Side-chain recognition between a minibinder and adenylyl-sulfate kinase

Adenylyl-sulfate kinase phosphorylates adenosine 5′-phosphosulfate during sulfate assimilation. The target here comes from a Deltaproteobacteria bacterium.

Target sequence: MDVADAIAARLGVRRVPTETLDGRTPGIEALRGDGVAGRVAFVASTLARHGVATVVAVPADRRADREHARTLLERMIEVYVRSAGGVPRPGYEPPERPEVEIVAPEPGGVDRTLRTLEILKLLPPGGDTPYSEEEEREVLRRLKGFGYV

Starting binder sequence: GPRPGQNPLLYRFFEKLGRELKREIEEFAAARRAAGDDEDAEKMSAEELLEMFKRVQTRLMAELEEEIRRQ

The predicted pose of the binder on its target:
């Protein structure tokens, strides 16, 4: 199970509605190429408005593209996964300030990611909701329509 | 088909998004060829691609939202 799948599984245990966007996502090929991070961020921002978190594992080589994606998203963290002693592939620009760096197969990297989400208040601890009671009911109603509850 | 645990409404949304985007890109290229533009002119600029993407994605999400509302 790769890092993105493990993060999505952990969010699922927390009952966070979550979708993974990766090479297995239908139609992902139409999003690829220069500007892919911005296009994926636009989809992610739309899903976020509906209460659905996204875990994105789509190659986006340029830092500028990924920084553009940050401007489109209210709530985003970058998780940089690398091999110890590995050389980045040609054209890939490692992030300068990722919120989380994981040296695979480091144990605990997924836990640090969830902890980082909690510290940044993007994931409430112990299942607390960030919504008022009325907002929570409306979010749950919409999630029922999606089929999450 | 959807992976275990994958939301089937969102799976179909992404499937349709990819198909519609591919179709729009192909239609753009065909229109440029029919106008006699050279090979380099057939390619969408990054700005054109982003605007086409936003239009298609916004329309498909609105359709999904309407479907959800009927439930």
């Amino acid at each position: 199970m790769d890092v993105a799948d493990a993060i999505a599984a952990r969010l699922g245990v927390r009952r966070v509605p979550t979708e993974t966007l990766d090479g297995r996502t239908p139609g992902i090929e139409a999003l690829r190429g220069d500007g892919v991070a911005g296009r994926v961020a636009f989809v992610a921002s739309t899903l976020a408005r509906h209460g659905v978190a996204t875990v994105v594992a789509v190659p986006a080589d340029r830092r500028a593209d990924r920084e553009h994606a940050r401007t489109l998203l209210e709530r985003m963290i970058e998780v940089y996964v690398r091999s110890a002693g590995g050389v980045p592939r040609p054209g890939y620009e490692p992030p300068e300030r990722p919120e989380v760096e994981i040296v695979a197969p480091e144990p605990g990297g997924v836990d640090r990611t969830l902890r980082t989400l909690e510290i940044l208040k993007l994931l409430p601890p112990g299942g607390d909701t960030p919504y008022s009671e009325e907002e929570e009911r409306e979010v749950l109603r919409r999630l029922k329509g999606f089929g999450y509850v | 088909g959807p992976r275990p645990g994958q939301n089937p409404l969102l799976y179909r949304f992404f499937e349709k998004l990819g198909r519609e985007l591919k179709r729009e890109i192909e239609e753009f290229a065909a229109a440029r060829r029919a106008a006699g533009d050279d090979e380099d002119a057939e390619k969408m600029s990054a700005e054109e691609l982003l605007e086409m993407f936003k239009r298609v994605q916004t329309r498909l999400m609105a359709e999904l939202e309407e479907e959800i509302r009927r439930q």

The site on the target comprises a strand and loop (Glu19 to Gly27), a helical surface (Ala30, Leu31 and Arg39 to His50), and a segment around Phe146. The 71-residue binder meets it with an N-terminal loop and two helices. All structures and effects described are predictions from models, untested by experiment. Each design is made from, and compared with, the best so far, called the template. Substitutions are always in the binder.

1. Tyr11Trp and Phe53Arg alter both helices, where Tyr11 touches target Pro26 and Phe53 lies against target Leu31, Arg39, Phe42 and Val43. The design scores far below the template and cannot be placed reliably. A positive charge may suit neither the hydrophobic patch nor Arg39, although the tryptophan could also be responsible.

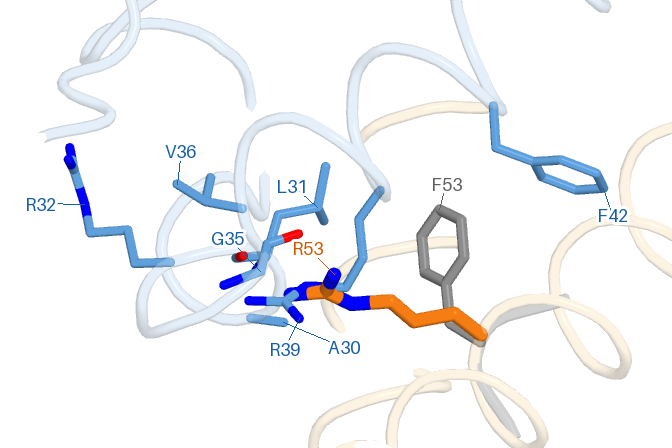
Phe53Arg, overlaid on the earlier pose near target Leu31, Arg39 and Phe42, with the old side chain gray, the new one orange and target residues blue. These views use one predicted model apiece and draw its polar contacts as dashes; a bond that most other predictions lack is treated as absent in the text.

2. Lys54Tyr and Gln57Tyr replace second-helix residues that rest on target Phe42, with Gln57 also hydrogen-bonding to target Thr46. The modelled interface deteriorates. Both tyrosines touch Phe42, and Tyr57 bonds to its backbone and to Thr46 while reaching target Val43. Binder Phe53 loses Val43, so the new rings may crowd existing packing.

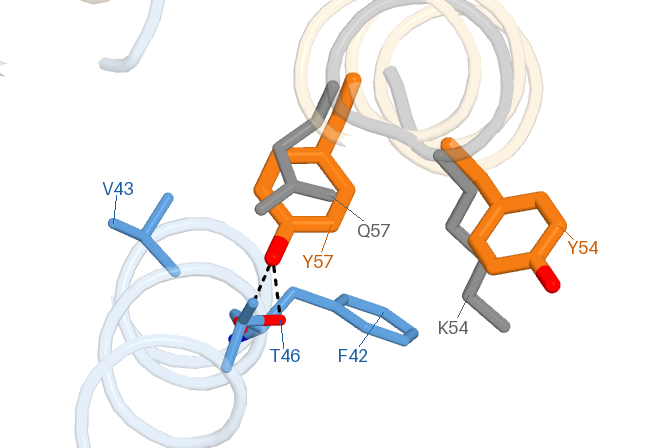
Lys54Tyr and Gln57Tyr beside target Phe42, Val43 and Thr46.

3. Gln6Asn shortens a loop residue that only grazes target Glu19. Predicted affinity decreases. The binding pose becomes uncertain, which so marginal a contact does not explain.

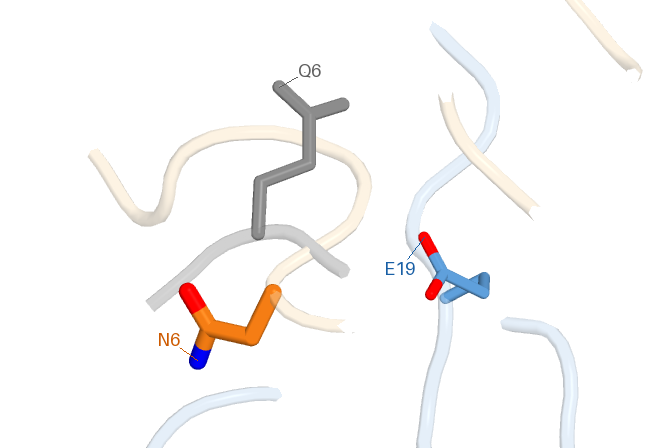
Gln6Asn near target Glu19.

4. Asn7Ser is paired with Gln57Phe. Loop residue Asn7 hydrogen-bonds to target Glu19 and Phe146 and touches Tyr148, while Gln57 meets target Phe42 and Thr46. The modelled interface improves greatly, and both substitutions enter the template. Ser7 keeps the backbone bond to Glu19, and Phe57 gives up a hydrogen bond to cover target Phe42, Val43 and Thr46. Burying this largely nonpolar surface plausibly helps, but neither substitution is tested alone.

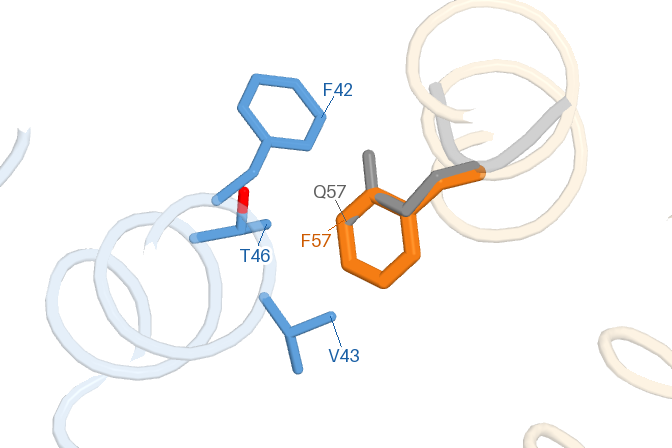
Gln57Phe against target Phe42, Val43 and Thr46.

5. Phe53Ile and Lys54Trp change neighbors that share target Phe42, with Phe53 also spanning Leu31, Arg39 and Val43. Predicted affinity falls steeply. Ile53 retains only Arg39, and Trp54 finds no partner beyond Phe42. The shorter, branched isoleucine probably leaves the patch underfilled, though tryptophan may contribute to the loss.

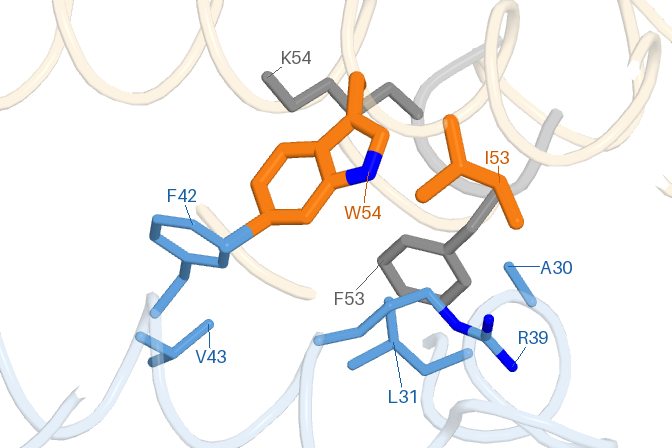
Phe53Ile and Lys54Trp facing target Leu31, Arg39, Phe42 and Val43.

6. Phe53Tyr adds a hydroxyl to the ring lying on target Leu31, Arg39, Phe42 and Val43. This design scores below the template. Tyrosine touches the same residues, so the contacts offer no explanation; in this setting, its hydroxyl may be partly buried without a partner.

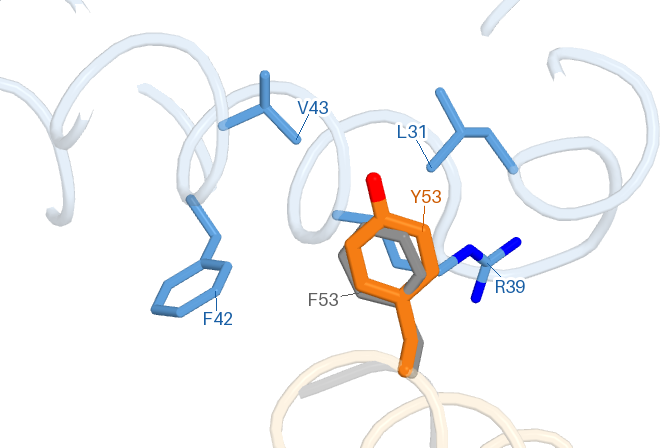
Phe53Tyr, with the binders overlaid, at target Leu31, Arg39, Phe42 and Val43.

7. Leu50Phe enlarges a second-helix residue that just brushes target Arg39. Predicted affinity increases, and Phe50 is carried forward. The ring packs against target Gly38, Arg39, His68 and Leu72. It apparently fills space beyond leucine's reach, and an aromatic face is well suited to lying along arginine.

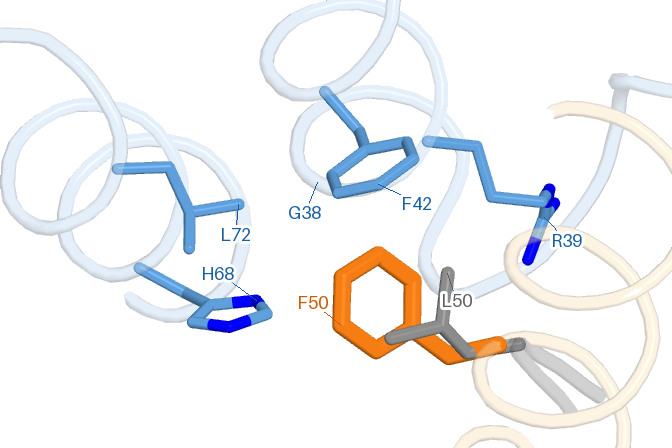
Leu50Phe among target Gly38, Arg39, His68 and Leu72.

8. Ser7Glu accompanies Phe53Ile. In the current template, Ser7 hydrogen-bonds to target Glu19 and Phe146, and Phe53 still covers the patch around target Val43. The modelled interface deteriorates sharply. Glu7 loses both bonds, touching only target Gly147 and Tyr148, while Ile53 loses target Phe42 and Val43. Either loss could matter, as could the added negative charge near Glu19.

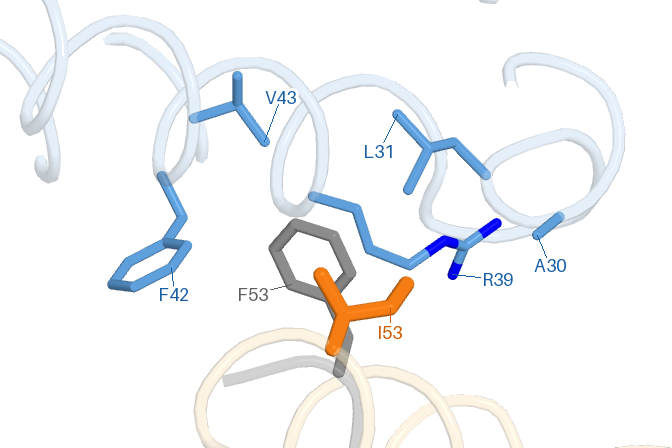
Phe53Ile near target Leu31, Arg39, Phe42 and Val43.

9. Leu9Ala is combined with Phe53Tyr. Leu9, in the first helix, has little contact with target Gly145 and Phe146, whereas Phe53 sits on target Leu31, Arg39, Phe42 and Val43. The design scores above the template and replaces it. Ala9 packs against Phe146 and forms a backbone-to-backbone hydrogen bond with it, and Tyr53 exchanges Arg39 for target Ala30. A small residue may let the main chains approach. Because tyrosine alone was unfavorable earlier, either Ala9 offsets its cost or the new surroundings, including Phe50, suit it better.

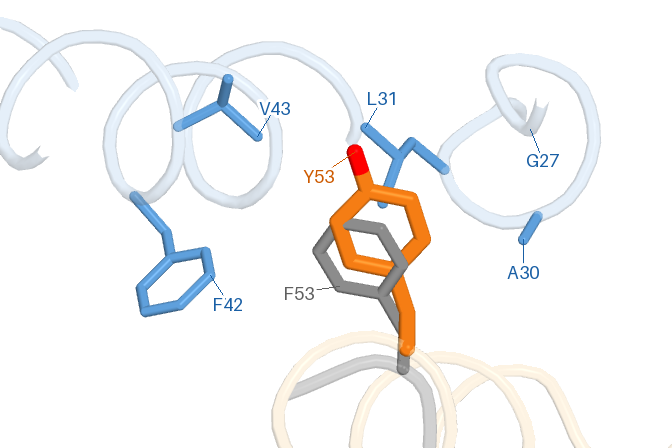
Phe53Tyr, with the binders overlaid, at target Ala30, Leu31, Phe42 and Val43.

10. Arg3Trp and Ala9Asn replace a loop arginine that forms a salt bridge with target Asp22 and the alanine bonded to target Phe146. Predicted affinity decreases. Trp3 finds no stable partner, and Asn9 bonds to the backbone of target Gly145 instead. The lost ion pair and the lost main-chain bond are both plausible causes.

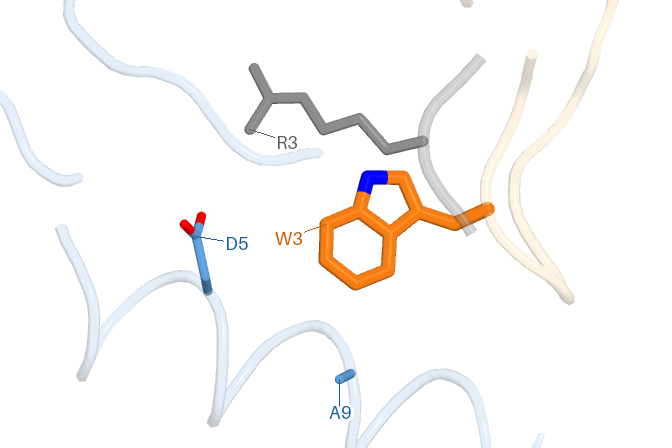
Arg3Trp, with the binders overlaid, shown with target Asp5 and Ala9.

11. Phe50Glu puts an acid in place of the ring, which now rests on target Leu31, Arg39 and Phe42. The result scores far below the template. Glu50 forms a salt bridge with Arg39 but loses Leu31 and Phe42. Charge pairing evidently does not repay the loss of nonpolar packing here.

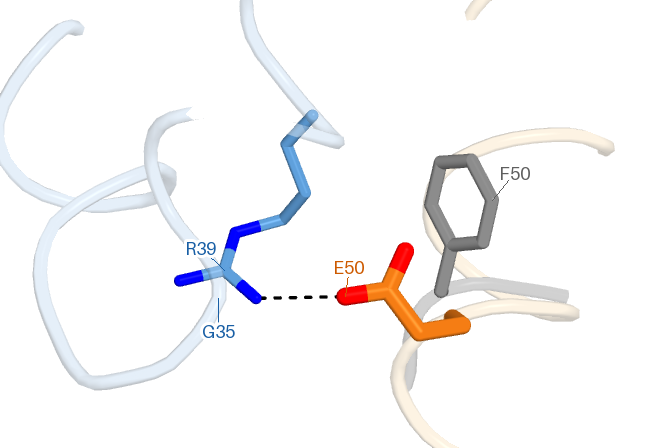
Phe50Glu, with the binders overlaid, beside target Gly35 and Arg39.

12. Phe14His changes a first-helix ring that contacts target Glu19, Thr25 and Pro26. The modelled interface deteriorates. His14 keeps Thr25 and Pro26 and hydrogen-bonds to Glu19, while binder Tyr53 loses target Phe42. The new bond may not cover the cost of removing a more polar ring from water.

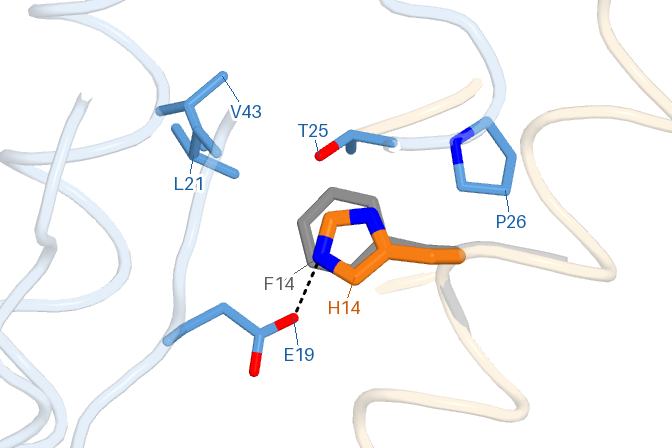
Phe14His near target Glu19, Thr25 and Pro26.

13. Ala9Met and Lys54Gln alter residues that touch target Phe146 and Phe42, respectively. Predicted affinity is essentially unchanged, and the template is retained. Both new side chains keep those partners, although Met9 lacks the backbone hydrogen bond. Unless opposing effects cancel, neither that bond nor the lysine's charge is essential.

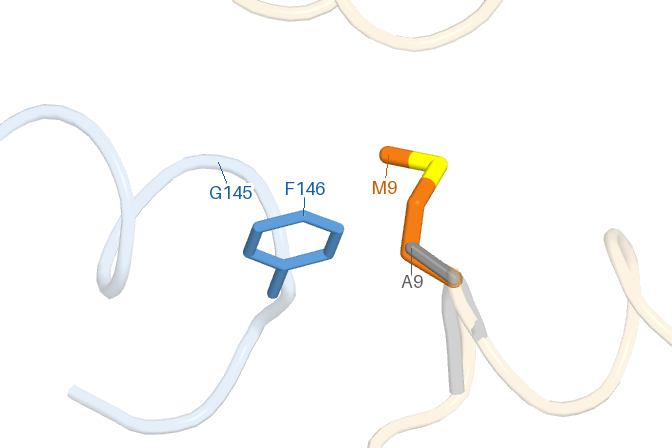
Ala9Met beside target Gly145 and Phe146.

14. Phe50Leu restores the original residue where the ring meets target Leu31, Arg39 and Phe42. A large decrease in predicted affinity follows. Leu50 reaches only Arg39. Since leucine is also hydrophobic, the size and flat shape of phenylalanine appear to matter.

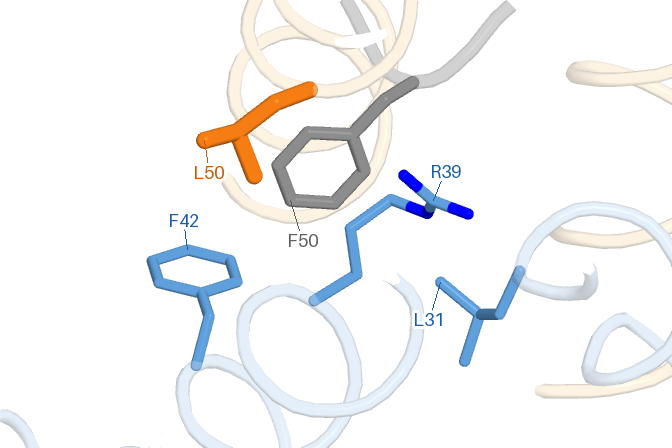
Phe50Leu facing target Leu31, Arg39 and Phe42.

15. Leu49Gly and Phe50Glu remove a second-helix side chain touching target Ala30 and the adjacent ring on target Leu31, Arg39 and Phe42. The modelled interface deteriorates markedly. Gly49 makes no lasting contact, and Glu50 again pairs with Arg39. Glycine may loosen the helix, but glutamate alone already produces a large loss.

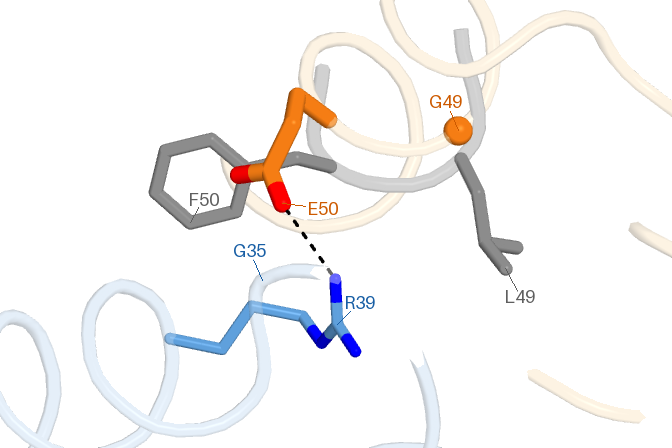
Leu49Gly and Phe50Glu, with the binders overlaid, near target Gly35 and Arg39.

16. Arg3Ile is made with Glu15Arg. Arg3 pairs with target Asp22 and lies along Thr20 and the like-charged Arg24, while Glu15, in the first helix, scarcely reaches target Pro26. The design scores far below the template. Ile3 keeps only Arg24, and Arg15 packs against Pro26. The missing salt bridge is a likely factor, although the charge reversal may also hurt.

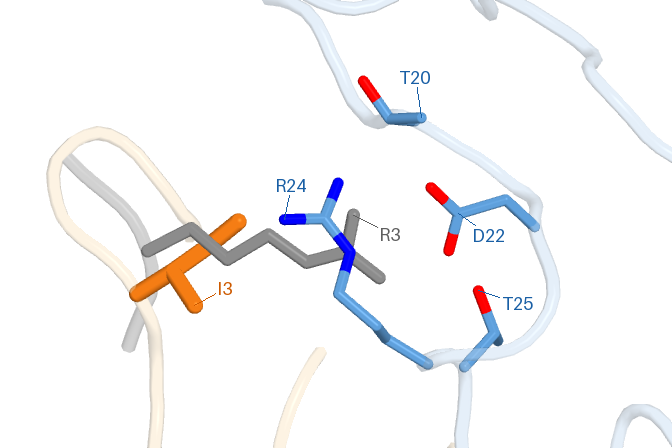
Arg3Ile near target Thr20, Asp22 and Arg24.

17. Arg3His and Tyr53Phe change the partner of target Asp22 and the ring on target Ala30, Leu31, Phe42 and Val43. Predicted affinity decreases. His3 hydrogen-bonds to target Asp22 and Arg24 but forms no salt bridge. Phe53 shifts from Ala30 back to Arg39, and binder Phe50 loses Leu31. Weaker charge pairing or poorer packing of the neighboring rings could be responsible.

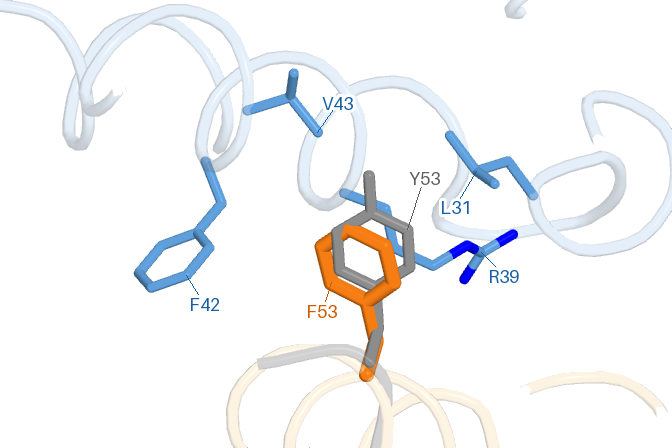
Tyr53Phe, with the binders overlaid, at target Leu31, Arg39, Phe42 and Val43.

The best overall is design 9, which carries Asn7Ser, Leu9Ala, Leu50Phe, Phe53Tyr and Gln57Phe. It scores far above the starting binder, and its interface is predicted with confidence.

Final binder sequence: GPRPGQSPALYRFFEKLGRELKREIEEFAAARRAAGDDEDAEKMSAEELFEMYKRVFTRLMAELEEEIRRQ

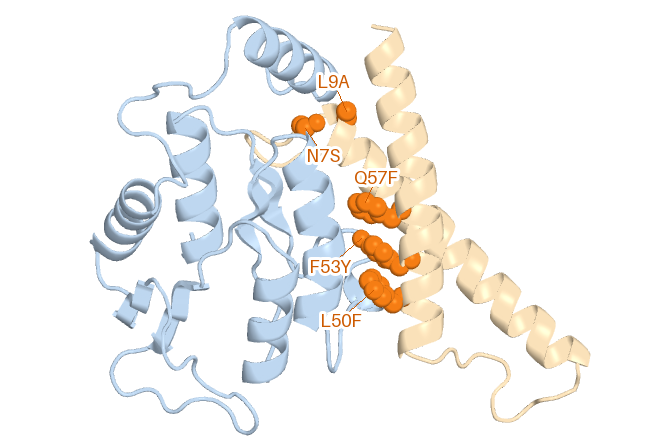
The final complex, with the target pale blue, the binder pale orange and side chains that differ from the start as orange spheres.

The predictions favor aromatic rings at binder positions 50, 53 and 57, covering the target surface around Leu31, Arg39, Phe42 and Val43. Phenylalanine at 50 has the clearest support. At 53, the choice between phenylalanine and tyrosine appears to depend on context, and Phe57 is supported only together with Ser7.

Elsewhere in the binder, the models favor Phe14 against target Pro26, Gln6 beside target Glu19, and Ser7 and Ala9 near target Phe146, with methionine apparently tolerated at 9. Arg3 opposite target Asp22 seems worth keeping: every design replacing it scores lower, though each carries a second substitution. Binder Leu10, Met61, Leu64, Glu65 and Ile68 also contact the target but are never varied. The predictions disfavor smaller or charged replacements for the rings at 50 and 53, and giving up nonpolar packing at 14 or 50 to gain a hydrogen bond or salt bridge.